# Antibody substitutions against a Jannaschia protein

The target was the regulator of ribonuclease activity B domain-containing protein from Jannaschia, possibly a single domain of it: MTFDYAAQKAETERLWAEMSAAHDLPAEGRLDLHFFPDGADADATEFMGWLEDNGFEVEHYPADDDPEEGDDGRETIEAQTGVMPLSPATIHAEERRTTEAALRFGFRPDGWGFMGA

The starting antibody Fv, with its heavy chain (HC) and light chain (LC) each numbered sequentially: VH: QVQLVESGGGVVRPGRSLRLSCAASGFTVRSSEMNWVRQAPGKGLEWVAYIENGGDTTYYRDSVKGRFTISRDDSKNTLYLQMNSLRTEDTAVYYCARADIYYYKQPNRVRYINVWGLGTTVTVSS VL: DIVMTQSPLSLSVTPGEPASISCRSSQSLVNPNGYNLLDWYLQKPGHSPQLLIYLASNRFSGVPDRFSGSGSGTEYTLKISRVEAEDVGVYYCMQTYQDPLTFGQGTKLEIK

Here is the predicted structure of the unmutated complex.
């Protein structure tokens, strides 16, 4: 099993370049990282435990039996960093280490976000 | 604590100019999308203009385009609305408002206005 | 411009009873990520507006849980489960899907 970290890094660089060409982005802030299960065997309890042990604030959205329009109703986990420098390099560093953990517990990354300055 | 306080309203004749100010505290004006919203006497809310966070990109409702200019002074942490060629239909309470911005998975951003000032009254009458 | 249409324009409610306000947009407010770009505001008498609900269904910080928002696409609803005296004022929906930003006409809520 090989996750394509080079593709993940390239996408982060592309998104940052597009955002920063359009807007003045903050130099630092809290980064949100998003995850969803990669199958029925995903272990949300263990993954959230790892995230909490590694300094993330965690929110868990259980699967929704009756999803609203535009929502697939799937289980999601969101992890928020402390205040950190925001750049393609620093964002991808967090992506990489959290994705490595996510894959061990049966989760896959679903992008990142942050509040504007 | 985040606050917005408008000033510069008054009574003027049609064709004259006013400059509204909005002093911000508790956050940096440059880092947020800043808006002007107005409310004519007895009427609903009407968006007027915004200036994007971080840059000089501005947008205006059609009825004020070319007459009004939104700007900010980063050294004073203050938003402005320069209103030229005022008309009676510009009579309103003018609110300064901040929007939070969220970025996720794409260059487009999500925003919502979550802080409003106290308002300043502009009356344009002959 | 996106036209926002509120219904009703005026409500008179007995304290403790529910209230429901609808907002219809002239086009879909759903962005590519599935967010409904519709917010609700309350303007209490003599005050500036305050945010109640953002992105159709998210309660803003400090807003009592008797307020809820729902809807998608072109149809949105604000509900108050039990109206209290402090809820009087004018309620506005607003779209942030495209410029210019536009508000509904407002719905005045009064206590009987």
């Amino acid at each position: 099993m090989t996750f394509d970290y080079a593709a993940q890094k390239a996408e982060t660089e592309r998104l940052w370049a597009e955002m920063s060409a359009a807007h003045d982005l903050p130099a630092e802030g809290r980064l949100d990282l998003h995850f969803f299960p990669d199958g029925a065997d995903a272990d949300a309890t263990e993954f959230m435990g790892w995230l909490e042990d590694n300094g993330f604030e965690v929110e868990h959205y259980p699967a929704d039996d009756d999803p609203e329009e535009g929502d697939d109703g799937r289980e999601t986990i969101e992890a928020q960093t402390g205040v950190m420098p925001l750049s393609p390099a620093t964002i991808h560093a967090e992506e990489r280490r959290t994705t490595e953990a996510a894959l061990r517990f049966g989760f896959r990354p679903d992008g990142w976000g942050f509040m504007g300055a | 604590q985040v606050q917005l306080v408008e000033s510069g309203g008054g009574v003027v004749r049609p064709g004259r100019s006013l400059r509204l100010s909005c002093a911000a505290s508790g956050f940096t004006v440059r880092s947020s999308e800043m808006n002007w919203v107005r409310q004519a006497p007895g009427k609903g809310l009407e968006w007027v203009a915004y200036i994007e966070n971080g840059g000089d990109t501005t947008y205006y409702r059609d009825s004020v385009k070319g007459r009004f200019t939104i700007s900010r002074d980063d050294s004073k942490n203050t938003l402005y609305l320069q209103m030229n060629s005022l008309r009676t239909e510009d009579t309103a309470v003018y609110y300064c408002a901040r929007a939070d911005i969220y970025y996720y998975k794409q260059p487009n951003r999500v925003r919502y206005i979550n802080v409003w000032g106290l308002g300043t009254t502009v009356t344009v009458s002959s | 411009d996106i036209v926002m249409t509120q219904s009703p324009l005026s409500l008179s409610v007995t304290p403790g009873e529910p209230a429901s306000i609808s907002c219809r947009s002239s086009q879909s407010l759903v962005n590519p990520n599935g967010y409904n770009l519709l917010d609700w505001y309350l303007q209490k008498p003599g005050h500036s507006p305050q945010l109640l609900i953002y992105l159709a269904s998210n309660r803003f910080s400090g807003v009592p849980d008797r307020f809820s928002g729902s809807g998608s696409g072109t149809e949105y609803t604000l509900k108050i489960s039990r109206v209290e005296a402090e809820d009087v004022g004018v309620y506005y929906c607003m779209q942030t899907y495209q410029d210019p930003l536009t508000f509904g006409q407002g719905t005045k809520l009064e206590i009987k």

Every structure and outcome here was computed by a prediction model, and no binding was measured.

Round 1. HC I101L, in CDR-H3, ranked worse than the starting design, which remained the incumbent. HC Ile101 had formed a backbone hydrogen bond with target Gly116. The leucine variant could not be placed reliably on the target, so its contacts offered no explanation.

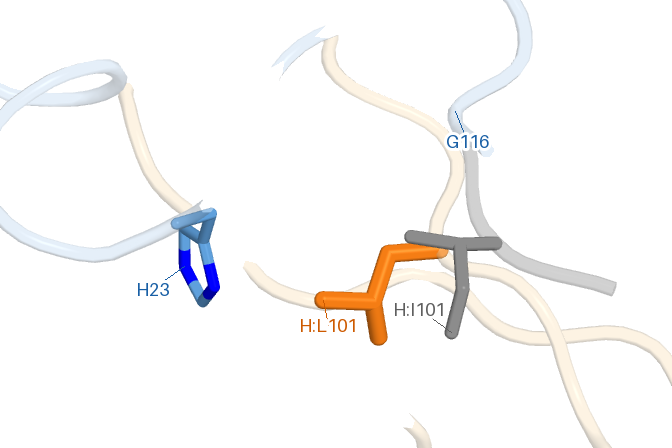
HC I101L near target His23 and Gly116, with the old side chain in gray, the new one in orange and target residues in blue. Only one of the repeated predictions is pictured each time, with dashes for its possible hydrogen bonds; a bond that most other predictions lack is treated as absent in the text.

Round 2. HC Y102V was predicted to impair binding severely. The CDR-H3 tyrosine had hydrogen-bonded to target Asp32 and lain against it and the target strand from Gly113 to Met115. Valine gave no trustworthy pose, plausibly because it lacks both the hydroxyl and the broad ring behind those contacts.

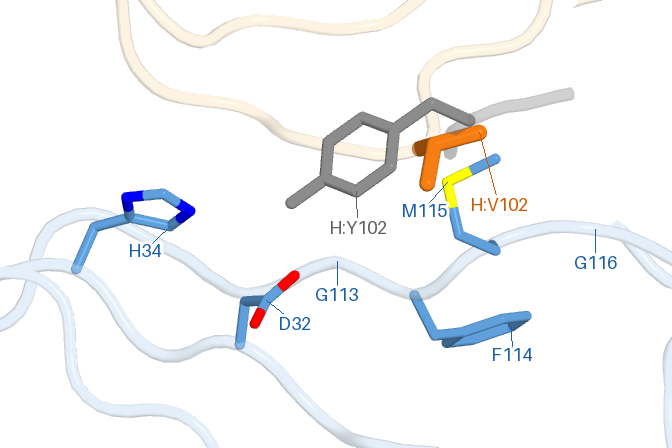
HC Y102V beside target Asp32, His34 and Gly113 through Gly116.

Round 3. Predicted affinity was lower with HC G54L, in CDR-H2. The glycine had only grazed target Asp24, and the variant's position on the target was uncertain. Leucine may have crowded this spot or disfavored a backbone shape that glycine allows.

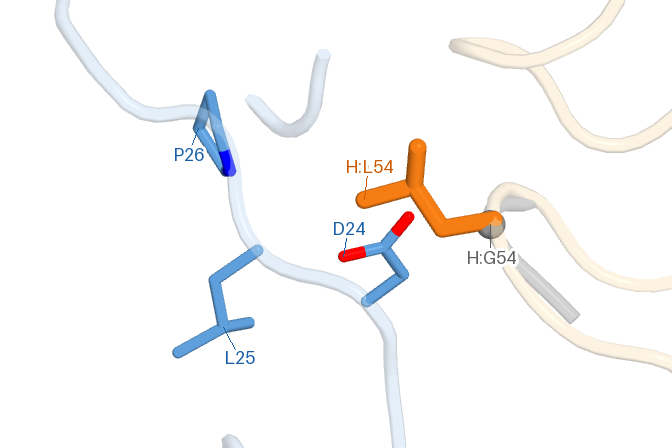
HC G54L, overlaid on the earlier design's pose, near target Asp24, Leu25 and Pro26.

Round 4. HC Y112W ranked far better and became the incumbent. Tyrosine at this CDR-H3 position had scarcely reached target Met115, whereas tryptophan packed against it. Methionine's flexible, sulfur-containing side chain pairs well with aromatic faces, and the larger indole probably covered surface that tyrosine had left exposed.

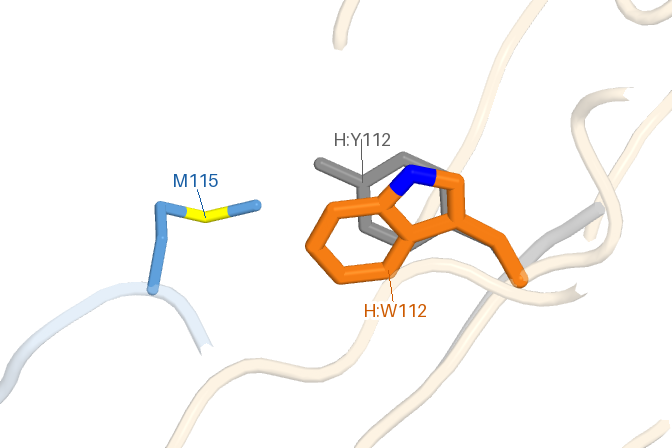
HC Y112W next to target Met115.

Round 5. HC R109P, also in CDR-H3, was predicted to improve binding and was carried forward. Arginine and proline both rested against target His23, so no new contact accounted for the gain. Proline restricts the backbone and may have helped hold the loop in its bound shape.

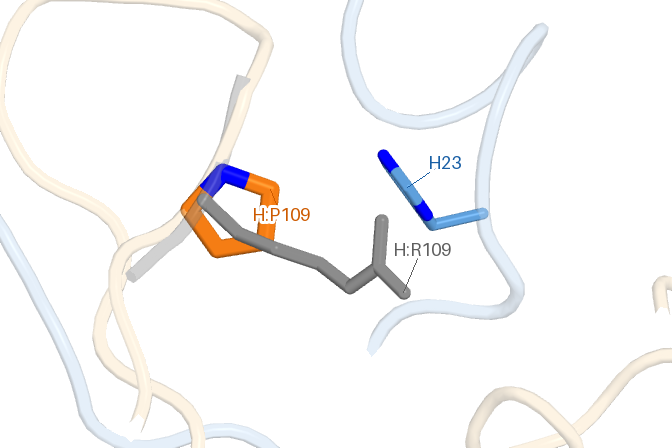
HC R109P alongside target His23.

Round 6. HC I101L, now in a design carrying HC Trp112 and Pro109, ranked better and was kept. The backbone hydrogen bond to target Gly116 persisted. Elsewhere, HC Asn53 gained packing and a hydrogen bond with target His23, while HC Ser31 lost its contact with target Ala117. The same substitution had ranked worse in round 1, so leucine was not inherently preferable. Its shape may have suited the loop only once the other changes were present.

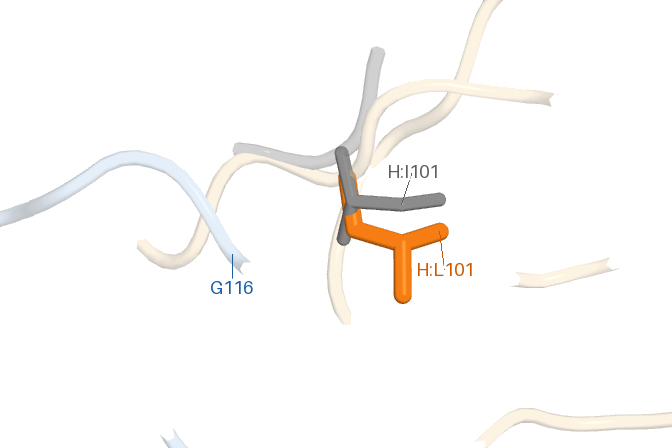
HC I101L beside target Gly116.

Round 7. HC Y104R left predicted affinity about the same, and the incumbent stayed. Arginine kept the CDR-H3 tyrosine's packing against target His34 and its hydrogen bond to the target Asp110 backbone, and added a salt bridge to that aspartate. It gave up a hydrogen bond to target His34 and contacts with target Trp112 and Gly113. Neighboring HC Lys105 also lost its packing against target Asp110 and Gly111 and its backbone bond to target Trp112. The new charge pair may have roughly offset these losses.

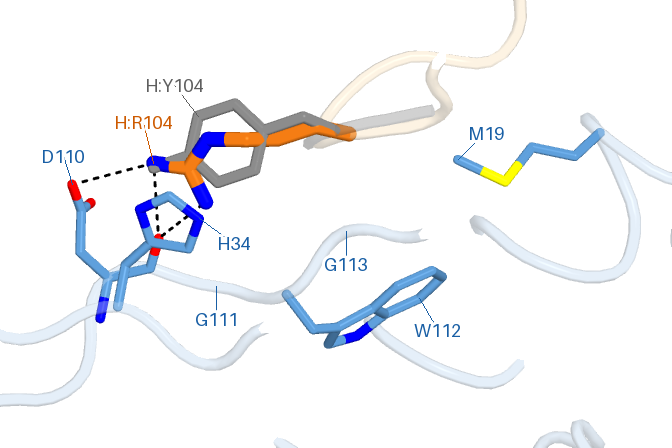
HC Y104R among target Met19, His34 and Asp110 through Gly113.

Round 8. HC S32F, in CDR-H1, ranked about level with the incumbent and was not retained. Phenylalanine settled against target Ala117, which serine had only brushed, but HC Asn53 stopped packing against target His23. A small alanine at the end of the chain probably had little surface to offer the ring.

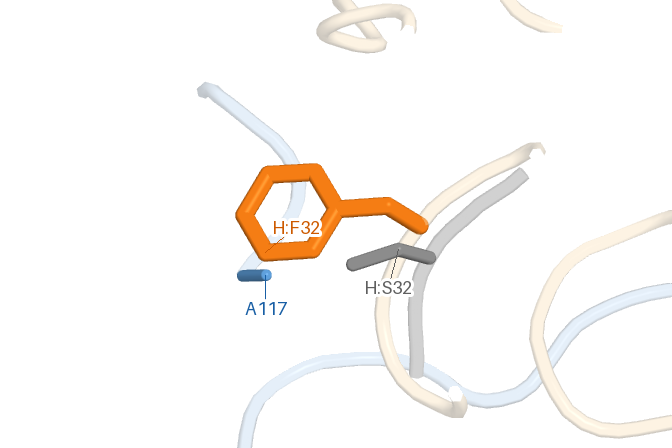
HC S32F next to target Ala117.

Round 9. With HC Y103F, the design was expected to bind about as tightly, so tyrosine stayed at this CDR-H3 position. Both rings contacted target Met19, His23, Leu25, Phe114 and Gly116, and the backbone bond to target Phe114 held. Target Asp24 exchanged a salt bridge with HC Arg30 for a hydrogen bond with HC Ser31. The tyrosine hydroxyl appeared dispensable in this largely hydrophobic pocket.

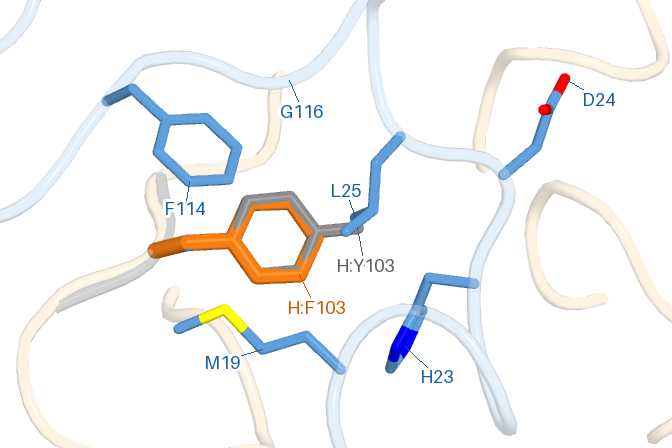
HC Y103F with target Met19, His23, Asp24, Leu25, Phe114 and Gly116.

Round 10. The HC Y102H variant was predicted to bind far more weakly. Histidine still touched target Met115 but lost the hydrogen bond to target Asp32 and the packing against target Asp32, Gly113 and Phe114. HC Asn53 and Tyr104 also lost packing against target His23 and Gly113, respectively. Although aromatic and able to hydrogen-bond, histidine seemed too short to span the site.

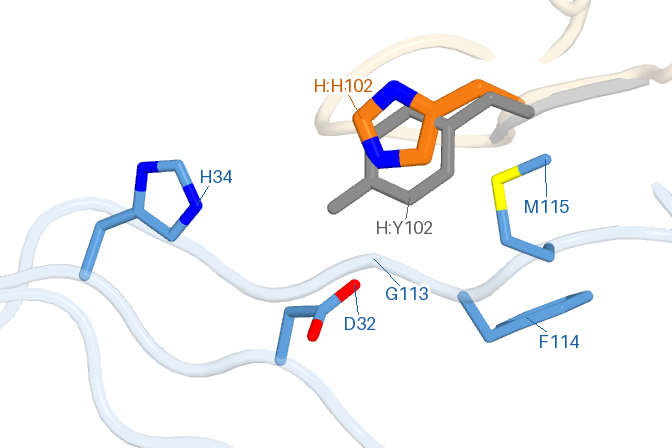
HC Y102H near target Asp32, His34 and Gly113 through Met115.

Round 11. HC Y103M ranked worse than the incumbent. Methionine preserved the backbone bond and the contacts with target Met19, His23 and Phe114, but not those with target Leu25 and Gly116. HC Pro107 traded packing against target Leu15 for a hydrogen bond from its backbone to target His23, against which HC Asn53 no longer packed. A slender hydrophobic chain apparently filled the pocket less well than a flat ring.

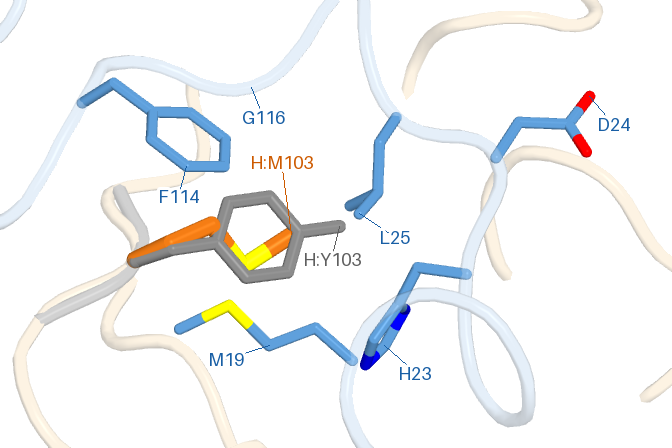
HC Y103M among target Met19, His23, Leu25, Phe114 and Gly116.

Round 12. Predicted affinity was far lower with HC Y103R. Arginine kept the backbone bond and reached target Met19, Leu25 and Phe114, but lost target His23 and Gly116. Target His23 gained a hydrogen bond with HC Glu52 and lost its packing with HC Asn53. Placing a charge among hydrophobic side chains could explain why arginine fared so poorly.

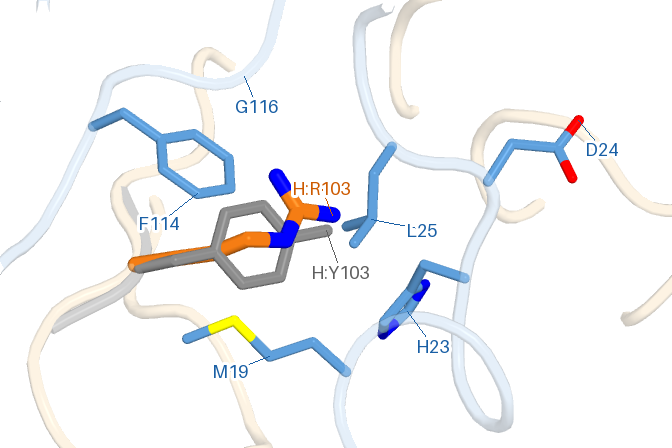
HC Y103R beside target Met19, His23, Leu25, Phe114 and Gly116.

Round 13. HC N53T, in CDR-H2, made little difference to the ranking and was set aside. Threonine held the hydrogen bond to the target Asp24 backbone but lost asparagine's packing and hydrogen bond with target His23. Target Asp24 again switched from HC Arg30 to HC Ser31, and HC Tyr104 lost contact with target Gly113. This tolerance suggested that the asparagine contacts gained in round 6 did not, by themselves, explain that improvement.

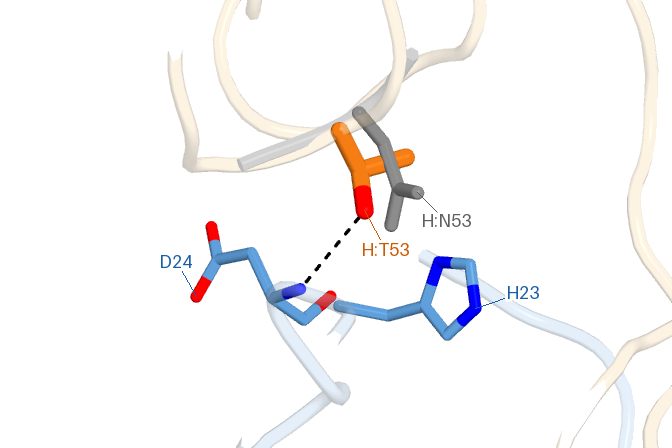
HC N53T next to target His23 and Asp24.

Round 14. HC Q106L was expected to give a binder of similar strength, leaving the incumbent in place. Glutamine and leucine at this CDR-H3 position both merely skimmed Leu15 and Met19 on the target helix. The added hydrophobic surface presumably came too far from them to help.

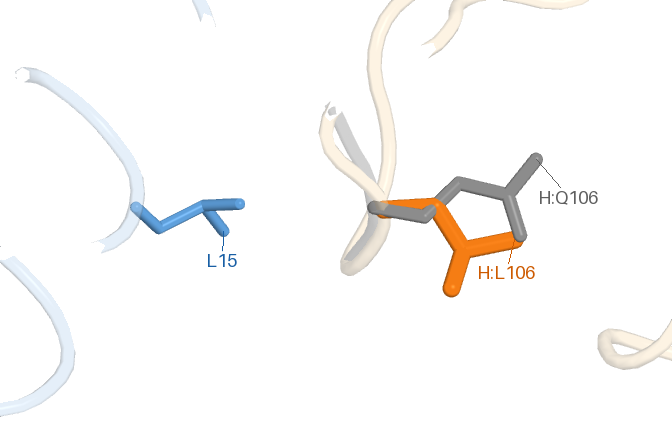
HC Q106L near target Leu15.

Round 15. HC Y102I ranked far worse. Like histidine, isoleucine kept only the contact with target Met115, losing those with target Asp32, Gly113 and Phe114. HC Tyr104 lost target Gly113, and the framework residue LC Ser72 lost its hydrogen bond to the target Glu69 backbone. Hydrophobic bulk alone seemed unable to replace tyrosine's long, hydroxyl-tipped ring.

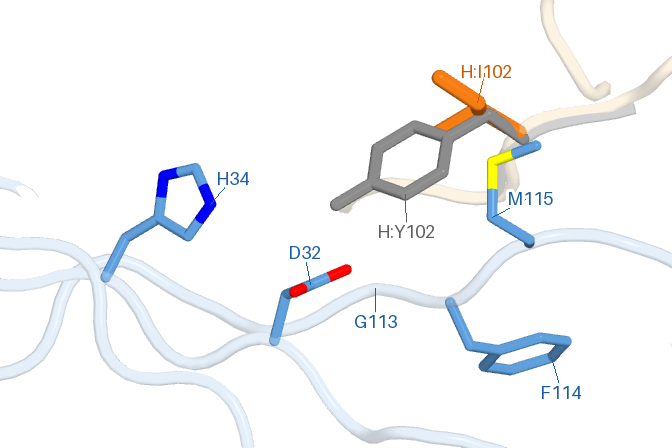
HC Y102I with target Asp32, His34 and Gly113 through Met115.

The best design overall emerged from round 6, carried HC Y112W, R109P and I101L, and ranked far better than the start, with a confidently predicted interface: VH: QVQLVESGGGVVRPGRSLRLSCAASGFTVRSSEMNWVRQAPGKGLEWVAYIENGGDTTYYRDSVKGRFTISRDDSKNTLYLQMNSLRTEDTAVYYCARADLYYYKQPNPVRWINVWGLGTTVTVSS VL: DIVMTQSPLSLSVTPGEPASISCRSSQSLVNPNGYNLLDWYLQKPGHSPQLLIYLASNRFSGVPDRFSGSGSGTEYTLKISRVEAEDVGVYYCMQTYQDPLTFGQGTKLEIK

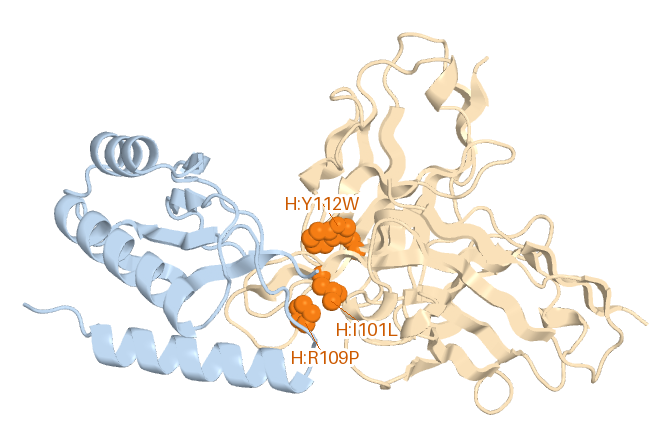
The whole final complex, with the target in pale blue, the binder in pale orange and side chains that differ from the start as orange spheres.

The predictions favored a CDR-H3 running along the target's terminal strand and tail, with HC Leu101, Tyr103 and Lys105 making backbone hydrogen bonds to target Gly116, Phe114 and Trp112, respectively. At HC position 102 they favored tyrosine, which covered the strand and reached target Asp32. HC position 103 called for an aromatic ring, either tyrosine or phenylalanine, among target Met19, Leu25 and Phe114. Tryptophan at HC position 112, against target Met115, gave the largest predicted gain. Proline helped at HC position 109, and leucine at HC position 101 helped in the design that already had both.

The surrounding contacts were more forgiving. HC Lys105 paired with target Asp110, while HC position 104 accepted tyrosine or arginine and HC position 53 accepted asparagine or threonine. Extra hydrophobicity at HC positions 32 and 106 brought no clear benefit. The predictions argued against shorter side chains at HC position 102, a flexible or especially a charged one at HC position 103, and, on the evidence of one variant of the starting design, bulk in place of HC Gly54.